# Fitting a nanobody to a bacterial Pleckstrin homology domain-containing protein

How can one binder satisfy both greasy side chains and a charged, polar loop? This site on a bacterial Pleckstrin homology domain-containing protein sets them side by side, so covering the first risks stripping water from the second. All structures and binding effects here are computed, not measured.

Target sequence: MAYVKYKELTKYFNFNKEIEIKELPKYVLDYVNDNEKIYKAYKTKRDKAVFTDKRMILFDVSVLSTVKKIHIIPYKSISTAAISFKPTKSSIFISFDSGYQMRLDFINQNADSKTELRKLYSKIMDSIL

Starting nanobody: QVQLQQSGGGLVQAGGSLRLSCAASGRTSRVYVVGWFRQAPGKEREFVGGINFILDTITYADSVRGRFTISRDDAKATVYLQMNSLKPEDTAVYYCATNSYYIRGYSAAFFEIWGQGTQVTVSS

Structure prediction before any mutation:
């Protein structure tokens, strides 16, 4: 069974800032199905991330990348999760049914963005029940 | 939250024209897609046309293509449905609809926020 260390994905995908749906490029929208709701979108260190009603999609297809990757993480594959809040950084810890583990690091956090992240976390957890 | 207020409609003779309005209020920055639907007595609610502000696209049902036109006034946060060359079969209650989330599809089941409805009656 393969094990993904906490920092391997976050090394490429620090969640710098929530962005508006209008700011999403077409290639991101092309990966979202017609019957799929977009809850939140983020600018990450390398590209974009989208949280839908079914899955998280982590994009790494910037023109500067030598390796083009799109990671699709269905919420139904999540076994357990935890969230932590530090003064300027929040993290979501995820364990998958496969035994893989992941950490999502949200930086540049303040009181408002923590509130929005808490709401997103609740929506994700609703999706795994 | 977003609320939708409809206006326009009424009675018109076949071949005539009407313009329906759908004015959004509240958090109008969250209005990504507006769909127009209609429901005739004894029938299911059907898609008429819609506008997607994210993709800058307008889509029409085949039954109204070439006769109906969707437009917008961003300053008034209002979407219009211009209905030309009206036929008796266009008689229905017309609804506009939107969501607080982005969703691309136009199935009526996807829409959570609805206007109050506007009667359009086309006499022969």
């Amino acid at each position: 069974m393969a094990y993904v260390k906490y920092k391997e994905l976050t090394k490429y995908f620090n969640f710098n800032k929530e962005i508006e749906i209008k700011e999403l490029p077409k290639y991101v929208l092309d990966y979202v199905n017609d019957n799929e709701k977009i809850y939140k979108a983020y600018k990450t260190k390398r590209d974009k991330a989208v949280f839908t009603d079914k899955r998280m999609i982590l994009f790494d297809v910037s023109v500067l990348s030598t390796v083009k990757k799109i990671h699709i993480i269905p919420y139904k594959s999540i076994s357990t999760a935890a969230i932590s809040f530090k003064p300027t950084k929040s993290s979501i810890f995820i364990s998958f049914d496969s035994g893989y583990q992941m950490r999502l690091d949200f930086i540049n956090q303040n009181a408002d963005s923590k509130t929005e992240l808490r709401k997103l976390y609740s929506k994700i957890m609703d999706s795994i029940l | 939250q977003v609320q939708l207020q409809q206006s326009g409609g009424g009675l018109v003779q076949a071949g005539g024209s009407l313009r329906l309005s759908c004015a959004a209020s509240g958090r109008t920055s969250r209005v990504y897609v507006v769909g127009w639907f209609r429901q005739a007595p004894g029938k299911e609610r059907e898609f008429v046309g819609g506008i997607n502000f994210i993709l800058d696209t307008i889509t029409y049902a085949d039954s109204v293509r070439g006769r109906f036109t969707i437009s917008r006034d961003d300053a008034k946060a209002t979407v219009y449905l211009q209905m030309n060359s009206l036929k008796p079969e266009d008689t229905a209650v017309y609804y506009c609809a939107t969501n607080s989330y982005y969703i691309r599809g136009y199935s009526a089941a996807f829409f959570e926020i609805w206007g109050q409805g506007t009667q359009v009656t086309v006499s022969s």

Numbering runs sequentially along each chain, without an antibody scheme. Every mutation is in the nanobody, and each mutant is built from and compared with the best design so far.

## The hydrophobic patch and the acidic loop

Nanobody Y102, in CDR3, lies against target I21 and I38, while R104 forms a salt bridge with target D34 and hydrogen-bonds to the L29 and D34 backbones. What do Y102L and R104L do?

The mutant ranks lower. L102 keeps its contacts and adds target L29, but L104 touches only V32. Losing the polar bonds is the likely cost.

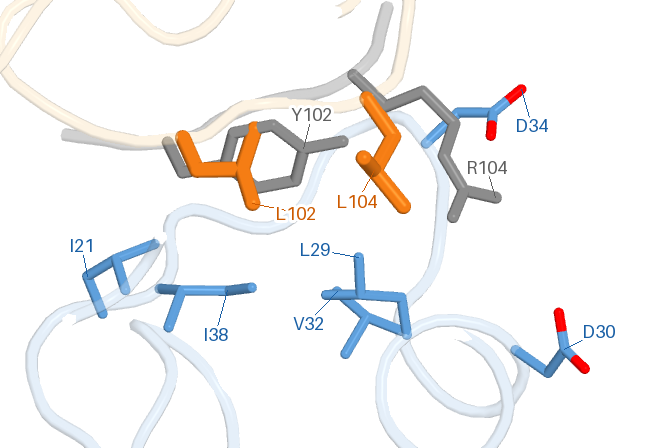
Y102L and R104L near target I21, D34 and I38, with old side chains gray, new ones orange and target residues blue. Only one of the repeated predictions is pictured each time, with dashes for its possible hydrogen bonds; the discussion ignores those that don't recur across predictions.

I54, in CDR2, rests on target I21 and K22. What if I54F accompanies R104L, replacing the partner of target D34?

Predicted binding is far worse, and no reliable pose emerges. Crowding at position 54 may compound the lost charge.

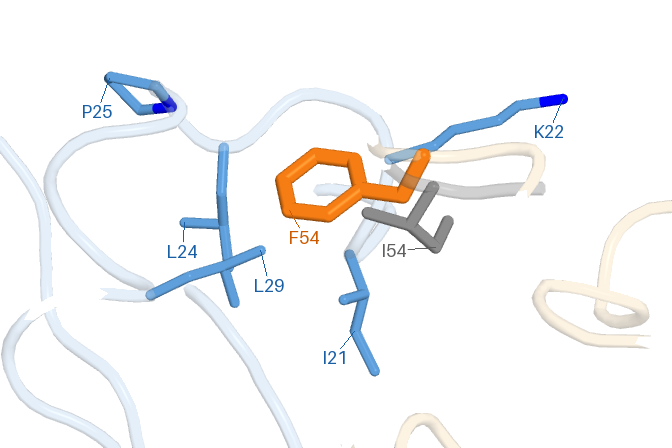
I54F beside target I21, K22 and L29.

What about Y102F, removing the hydroxyl from the ring on target I21 and I38, with R104K, changing the cation beside D34?

The modelled interface improves, and both mutations are carried forward. F102 retains its contacts, K104 hydrogen-bonds to the target backbone at L29 and V32, and nanobody L55 reaches L29. Lysine's compact charged tip may suit those carbonyls, though neither mutation is tested alone.

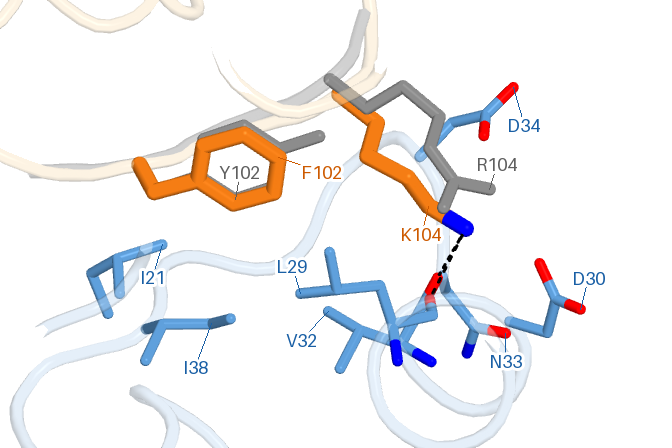
R104K and Y102F among target I21, L29, V32, D34 and I38.

F102 touches target I21 and I38, and G105 shares a backbone hydrogen bond with D34. How do F102H and G105L fare?

They rank far lower. H102 loses side-chain contact with I38, L105 presses against D34 and N35, and nanobody R30 pairs with target E18 but approaches like-charged K40. A polar ring on the patch or bulk beside the loop could be responsible.

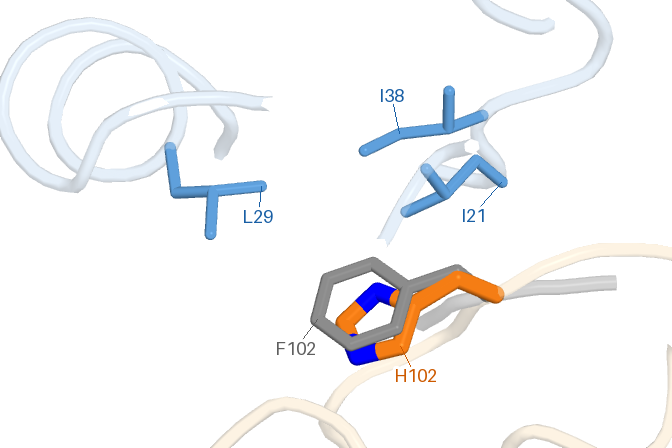
F102H beside target I21, L29 and I38.

At those same contacts, what follows from F102D and G105Y?

Affinity is expected to fall sharply. Without a dependable pose, one can only infer that a carboxylate suits the isoleucines poorly or that tyrosine lacks room.

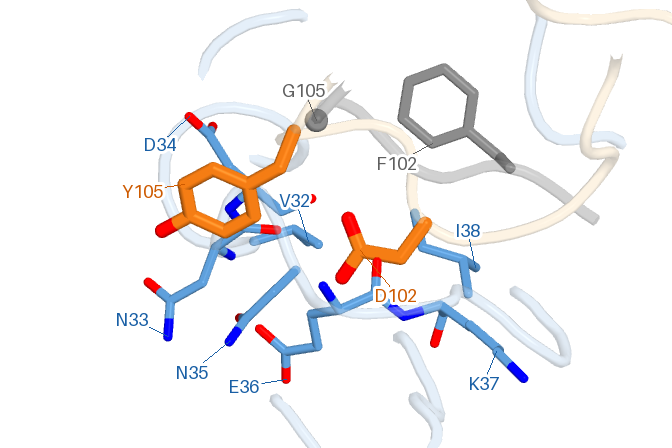
F102D and G105Y laid onto the earlier pose, near target D34, N35 and I38.

## Around target N35 and K37

Y101 leans on target K37, and F110 on N35. What comes of Y101W with F110H?

The ranking is essentially unchanged, and neither is kept. W101 spans target K37, Y39 and K123, while H110 still meets N35. The wider contact may add little, or the mutations may offset each other.

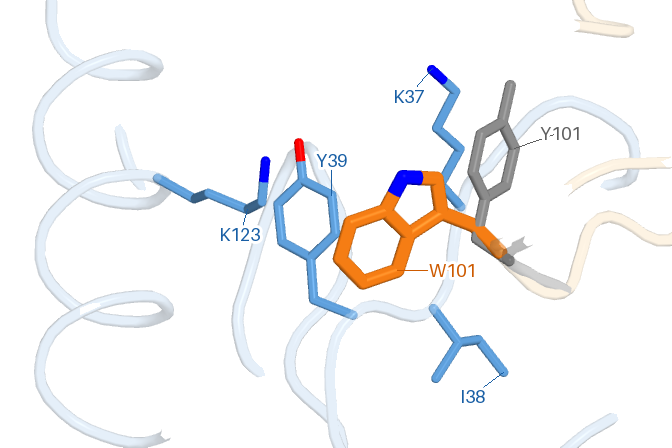
Y101W beside target K37, Y39 and K123.

I103 contacts target N35 and E36, and E112 forms a salt bridge with K37. How does the design respond to I103F and E112L?

The modelled interface deteriorates. F103 shifts to K37 and L112 has no lasting contact, suggesting that the ring cannot make up for the lost charge pair and loop contacts.

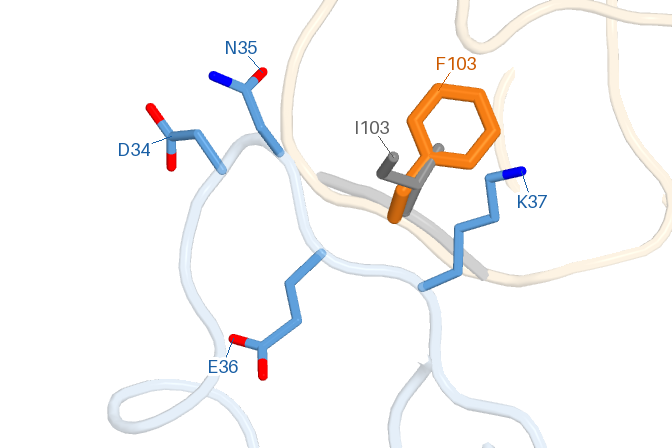
I103F near target N35, E36 and K37.

Suppose I103V shortens that side chain on target N35 and E36, while G105S adds a small one where the backbone bonds to D34. What happens?

This mutant is predicted to bind better and becomes the best design so far. V103 touches N35, E36 and K37. S105 keeps the backbone bond and adds a hydrogen bond to N35, a plausible source of the gain, although valine may contribute.

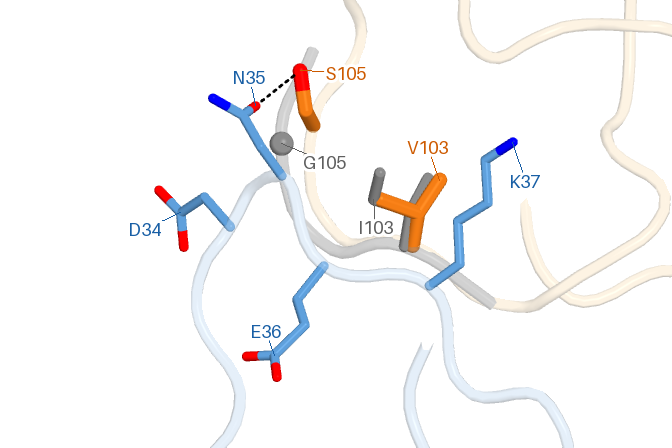
I103V and G105S along target D34, N35, E36 and K37.

## CDR3 along the target backbone

F102 covers target I21 and I38, while E112 now only grazes K37. What is the effect of F102L with E112P?

The mutant ranks far lower and cannot be placed with confidence. Leucine may fill the patch less well, or proline may distort CDR3.

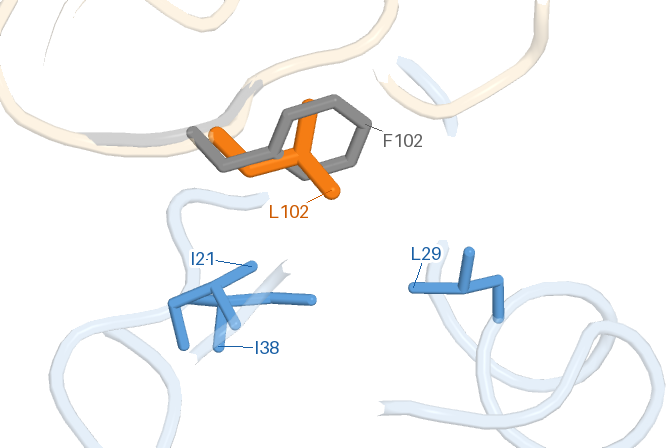
F102L near target I21, L29 and I38.

K104 bonds to the target backbone and lies against D34. What if K104E comes with F102Y, restoring tyrosine on I21 and I38?

The pair is expected to reduce affinity greatly. Y102 keeps the ring's contacts, but E104 loses the bonds to L29 and V32 and puts negative charge beside D34. Repulsion is the likeliest explanation.

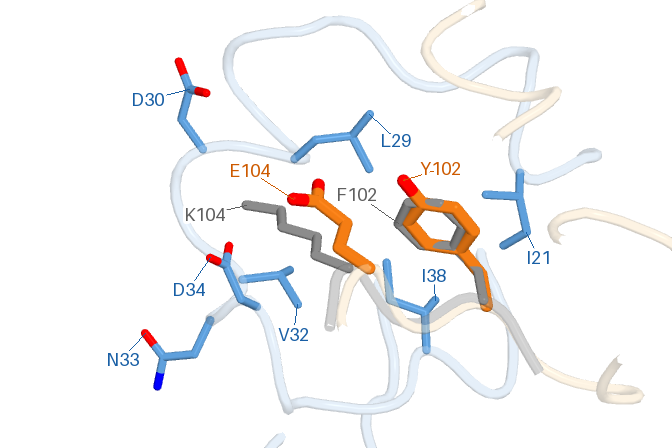
F102Y and K104E among target I21, L29, V32, D34 and I38.

S105 hydrogen-bonds to target D34 and N35. How does S105N do alongside F102L, at the I21 and I38 contact?

Modelled binding is much worse, with no trustworthy pose. Asparagine may be too long here, but the missing ring could equally matter.

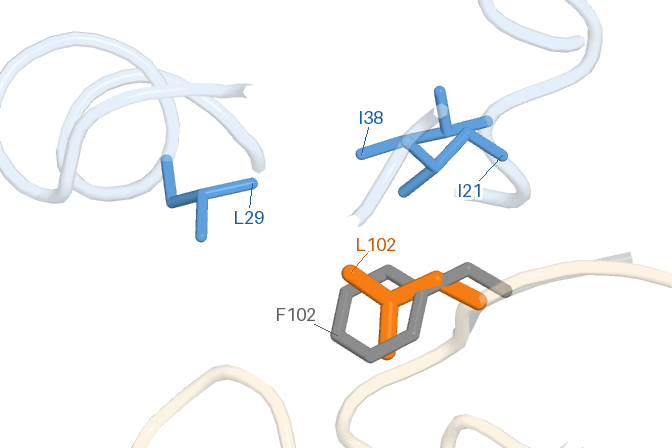
F102L with target I21, L29 and I38.

Y101 now touches target Y39 and hydrogen-bonds to K123. What results from Y101I with S105F, replacing the hydroxyl partner of N35?

The ranking drops steeply, and the binding geometry is unresolved. Both hydroxyls are gone, and phenylalanine may crowd the loop.

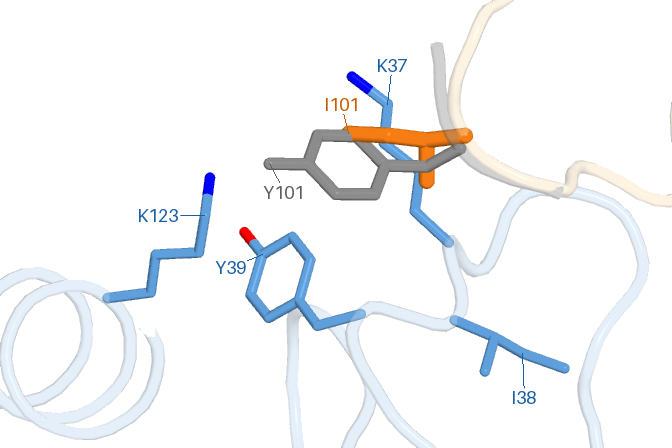
Y101I near target K37, Y39 and K123.

Nanobody Y32, in CDR1, rests on target I21. What do Y32F and Y101Q, at the Y39 and K123 contact, change?

The mutant is predicted to bind worse. F32 still meets I21 and Q101 still meets Y39, but the K123 hydrogen bond disappears, which may explain the decline.

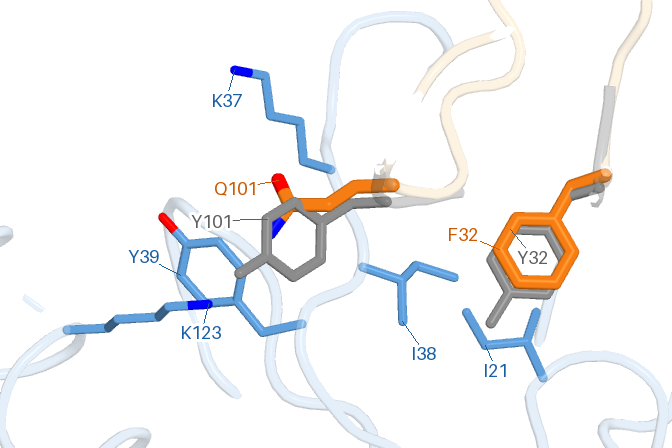
Y101Q and Y32F with target I21, Y39 and K123.

V103 lies across target N35, E36 and K37, and S105 bonds to D34 and N35. Where do V103I and S105D leave the design?

It ranks far lower. I103 no longer reaches K37, and D105 loses the N35 bond and sits against D34. Since earlier best designs carried isoleucine, the adjacent carboxylates are the stronger suspect.

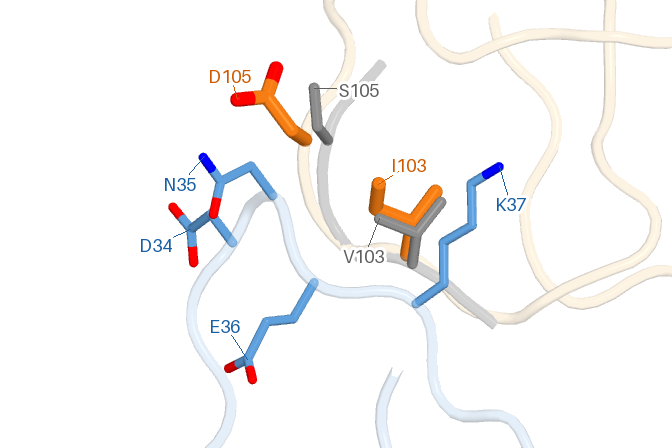
V103I and S105D along target D34, N35, E36 and K37.

## The flanks of the interface

I54 touches target I21, K22 and L29, whereas N99 has no persistent target contact. What do I54V and N99P bring?

They are expected to enhance affinity, and both are kept. V54 holds the same partners, P99 makes no steady contact, and V103 loses target E36 and K37. These contacts do not explain the gain; proline might stiffen CDR3 in a useful shape.

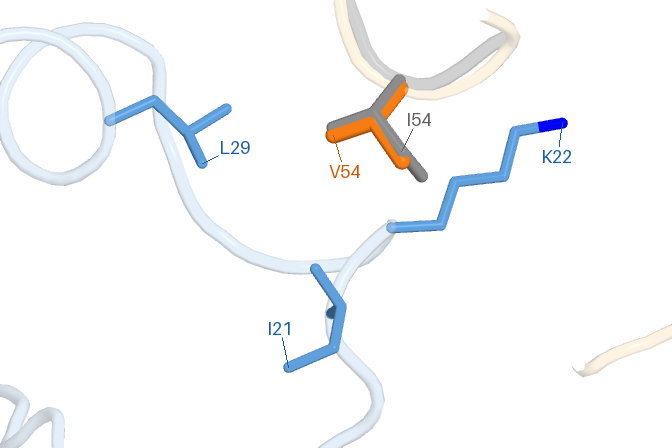
I54V beside target I21, K22 and L29.

F102 sits on target I21 and I38, and F110 on N35 and K37. How do F102N and F110Y compare?

Predicted binding weakens greatly, leaving no credible pose. An amide on the hydrophobic patch probably costs more than the added hydroxyl, though the two are not separated.

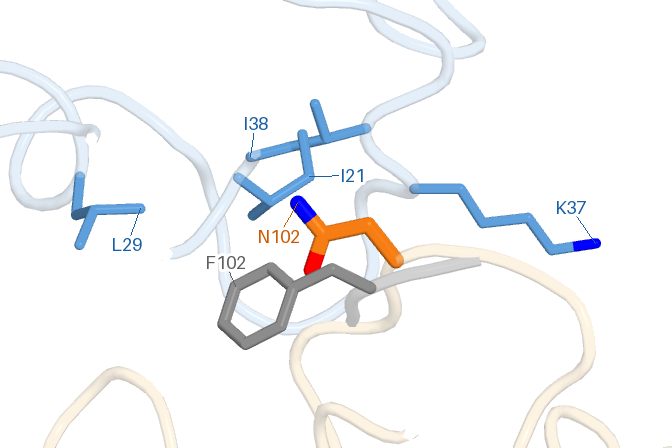
F102N laid onto the earlier pose, near target I21, L29 and I38.

F110 spans target N35 and K37, and E112 again pairs with K37. What follows from F110I and E112T?

The modelled interface deteriorates. I110 reaches only N35, and T112 makes no stable contact. Although V103 regains K37, this apparently cannot replace the ring and salt bridge.

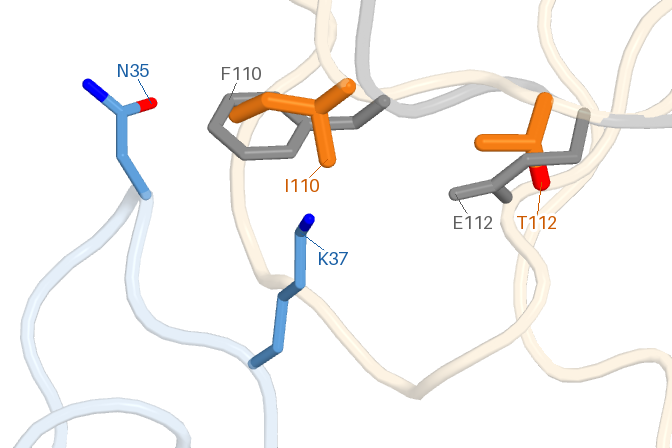
F110I and E112T near target N35 and K37.

## The whole interface

The best design overall carries I54V, N99P, Y102F, I103V, R104K and G105S. It ranks far above the start, and its interface is predicted with confidence.

Final nanobody: QVQLQQSGGGLVQAGGSLRLSCAASGRTSRVYVVGWFRQAPGKEREFVGGINFVLDTITYADSVRGRFTISRDDAKATVYLQMNSLKPEDTAVYYCATPSYFVKSYSAAFFEIWGQGTQVTVSS

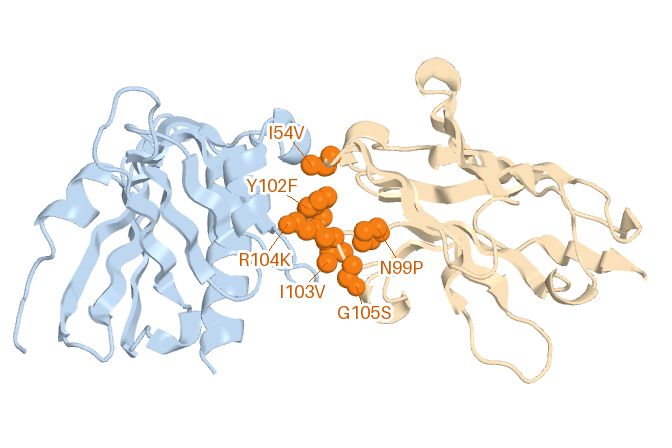
The final complex, with the target pale blue, the nanobody pale orange and side chains that differ from the start as orange spheres.

The predictions favor hydrophobic cover for target I21, L29 and I38, supplied by nanobody F102 with Y32, V54 and L55. Along the acidic loop they favor lysine at 104 to engage backbone carbonyls beside D34, compact valine at 103, and serine at 105 to bond with N35. Around target K37 they favor aromatic rings at 101 and 110 and an acid at 112, with Y101 also bonding to K123.

Because the mutations come in pairs, individual preferences remain inferences. The patterns to avoid, as predicted, are polar or aliphatic replacements for F102, negative charge at 104 or 105, leucine at 104, side chains larger than serine at 105, and loss of the charge partner for target K37.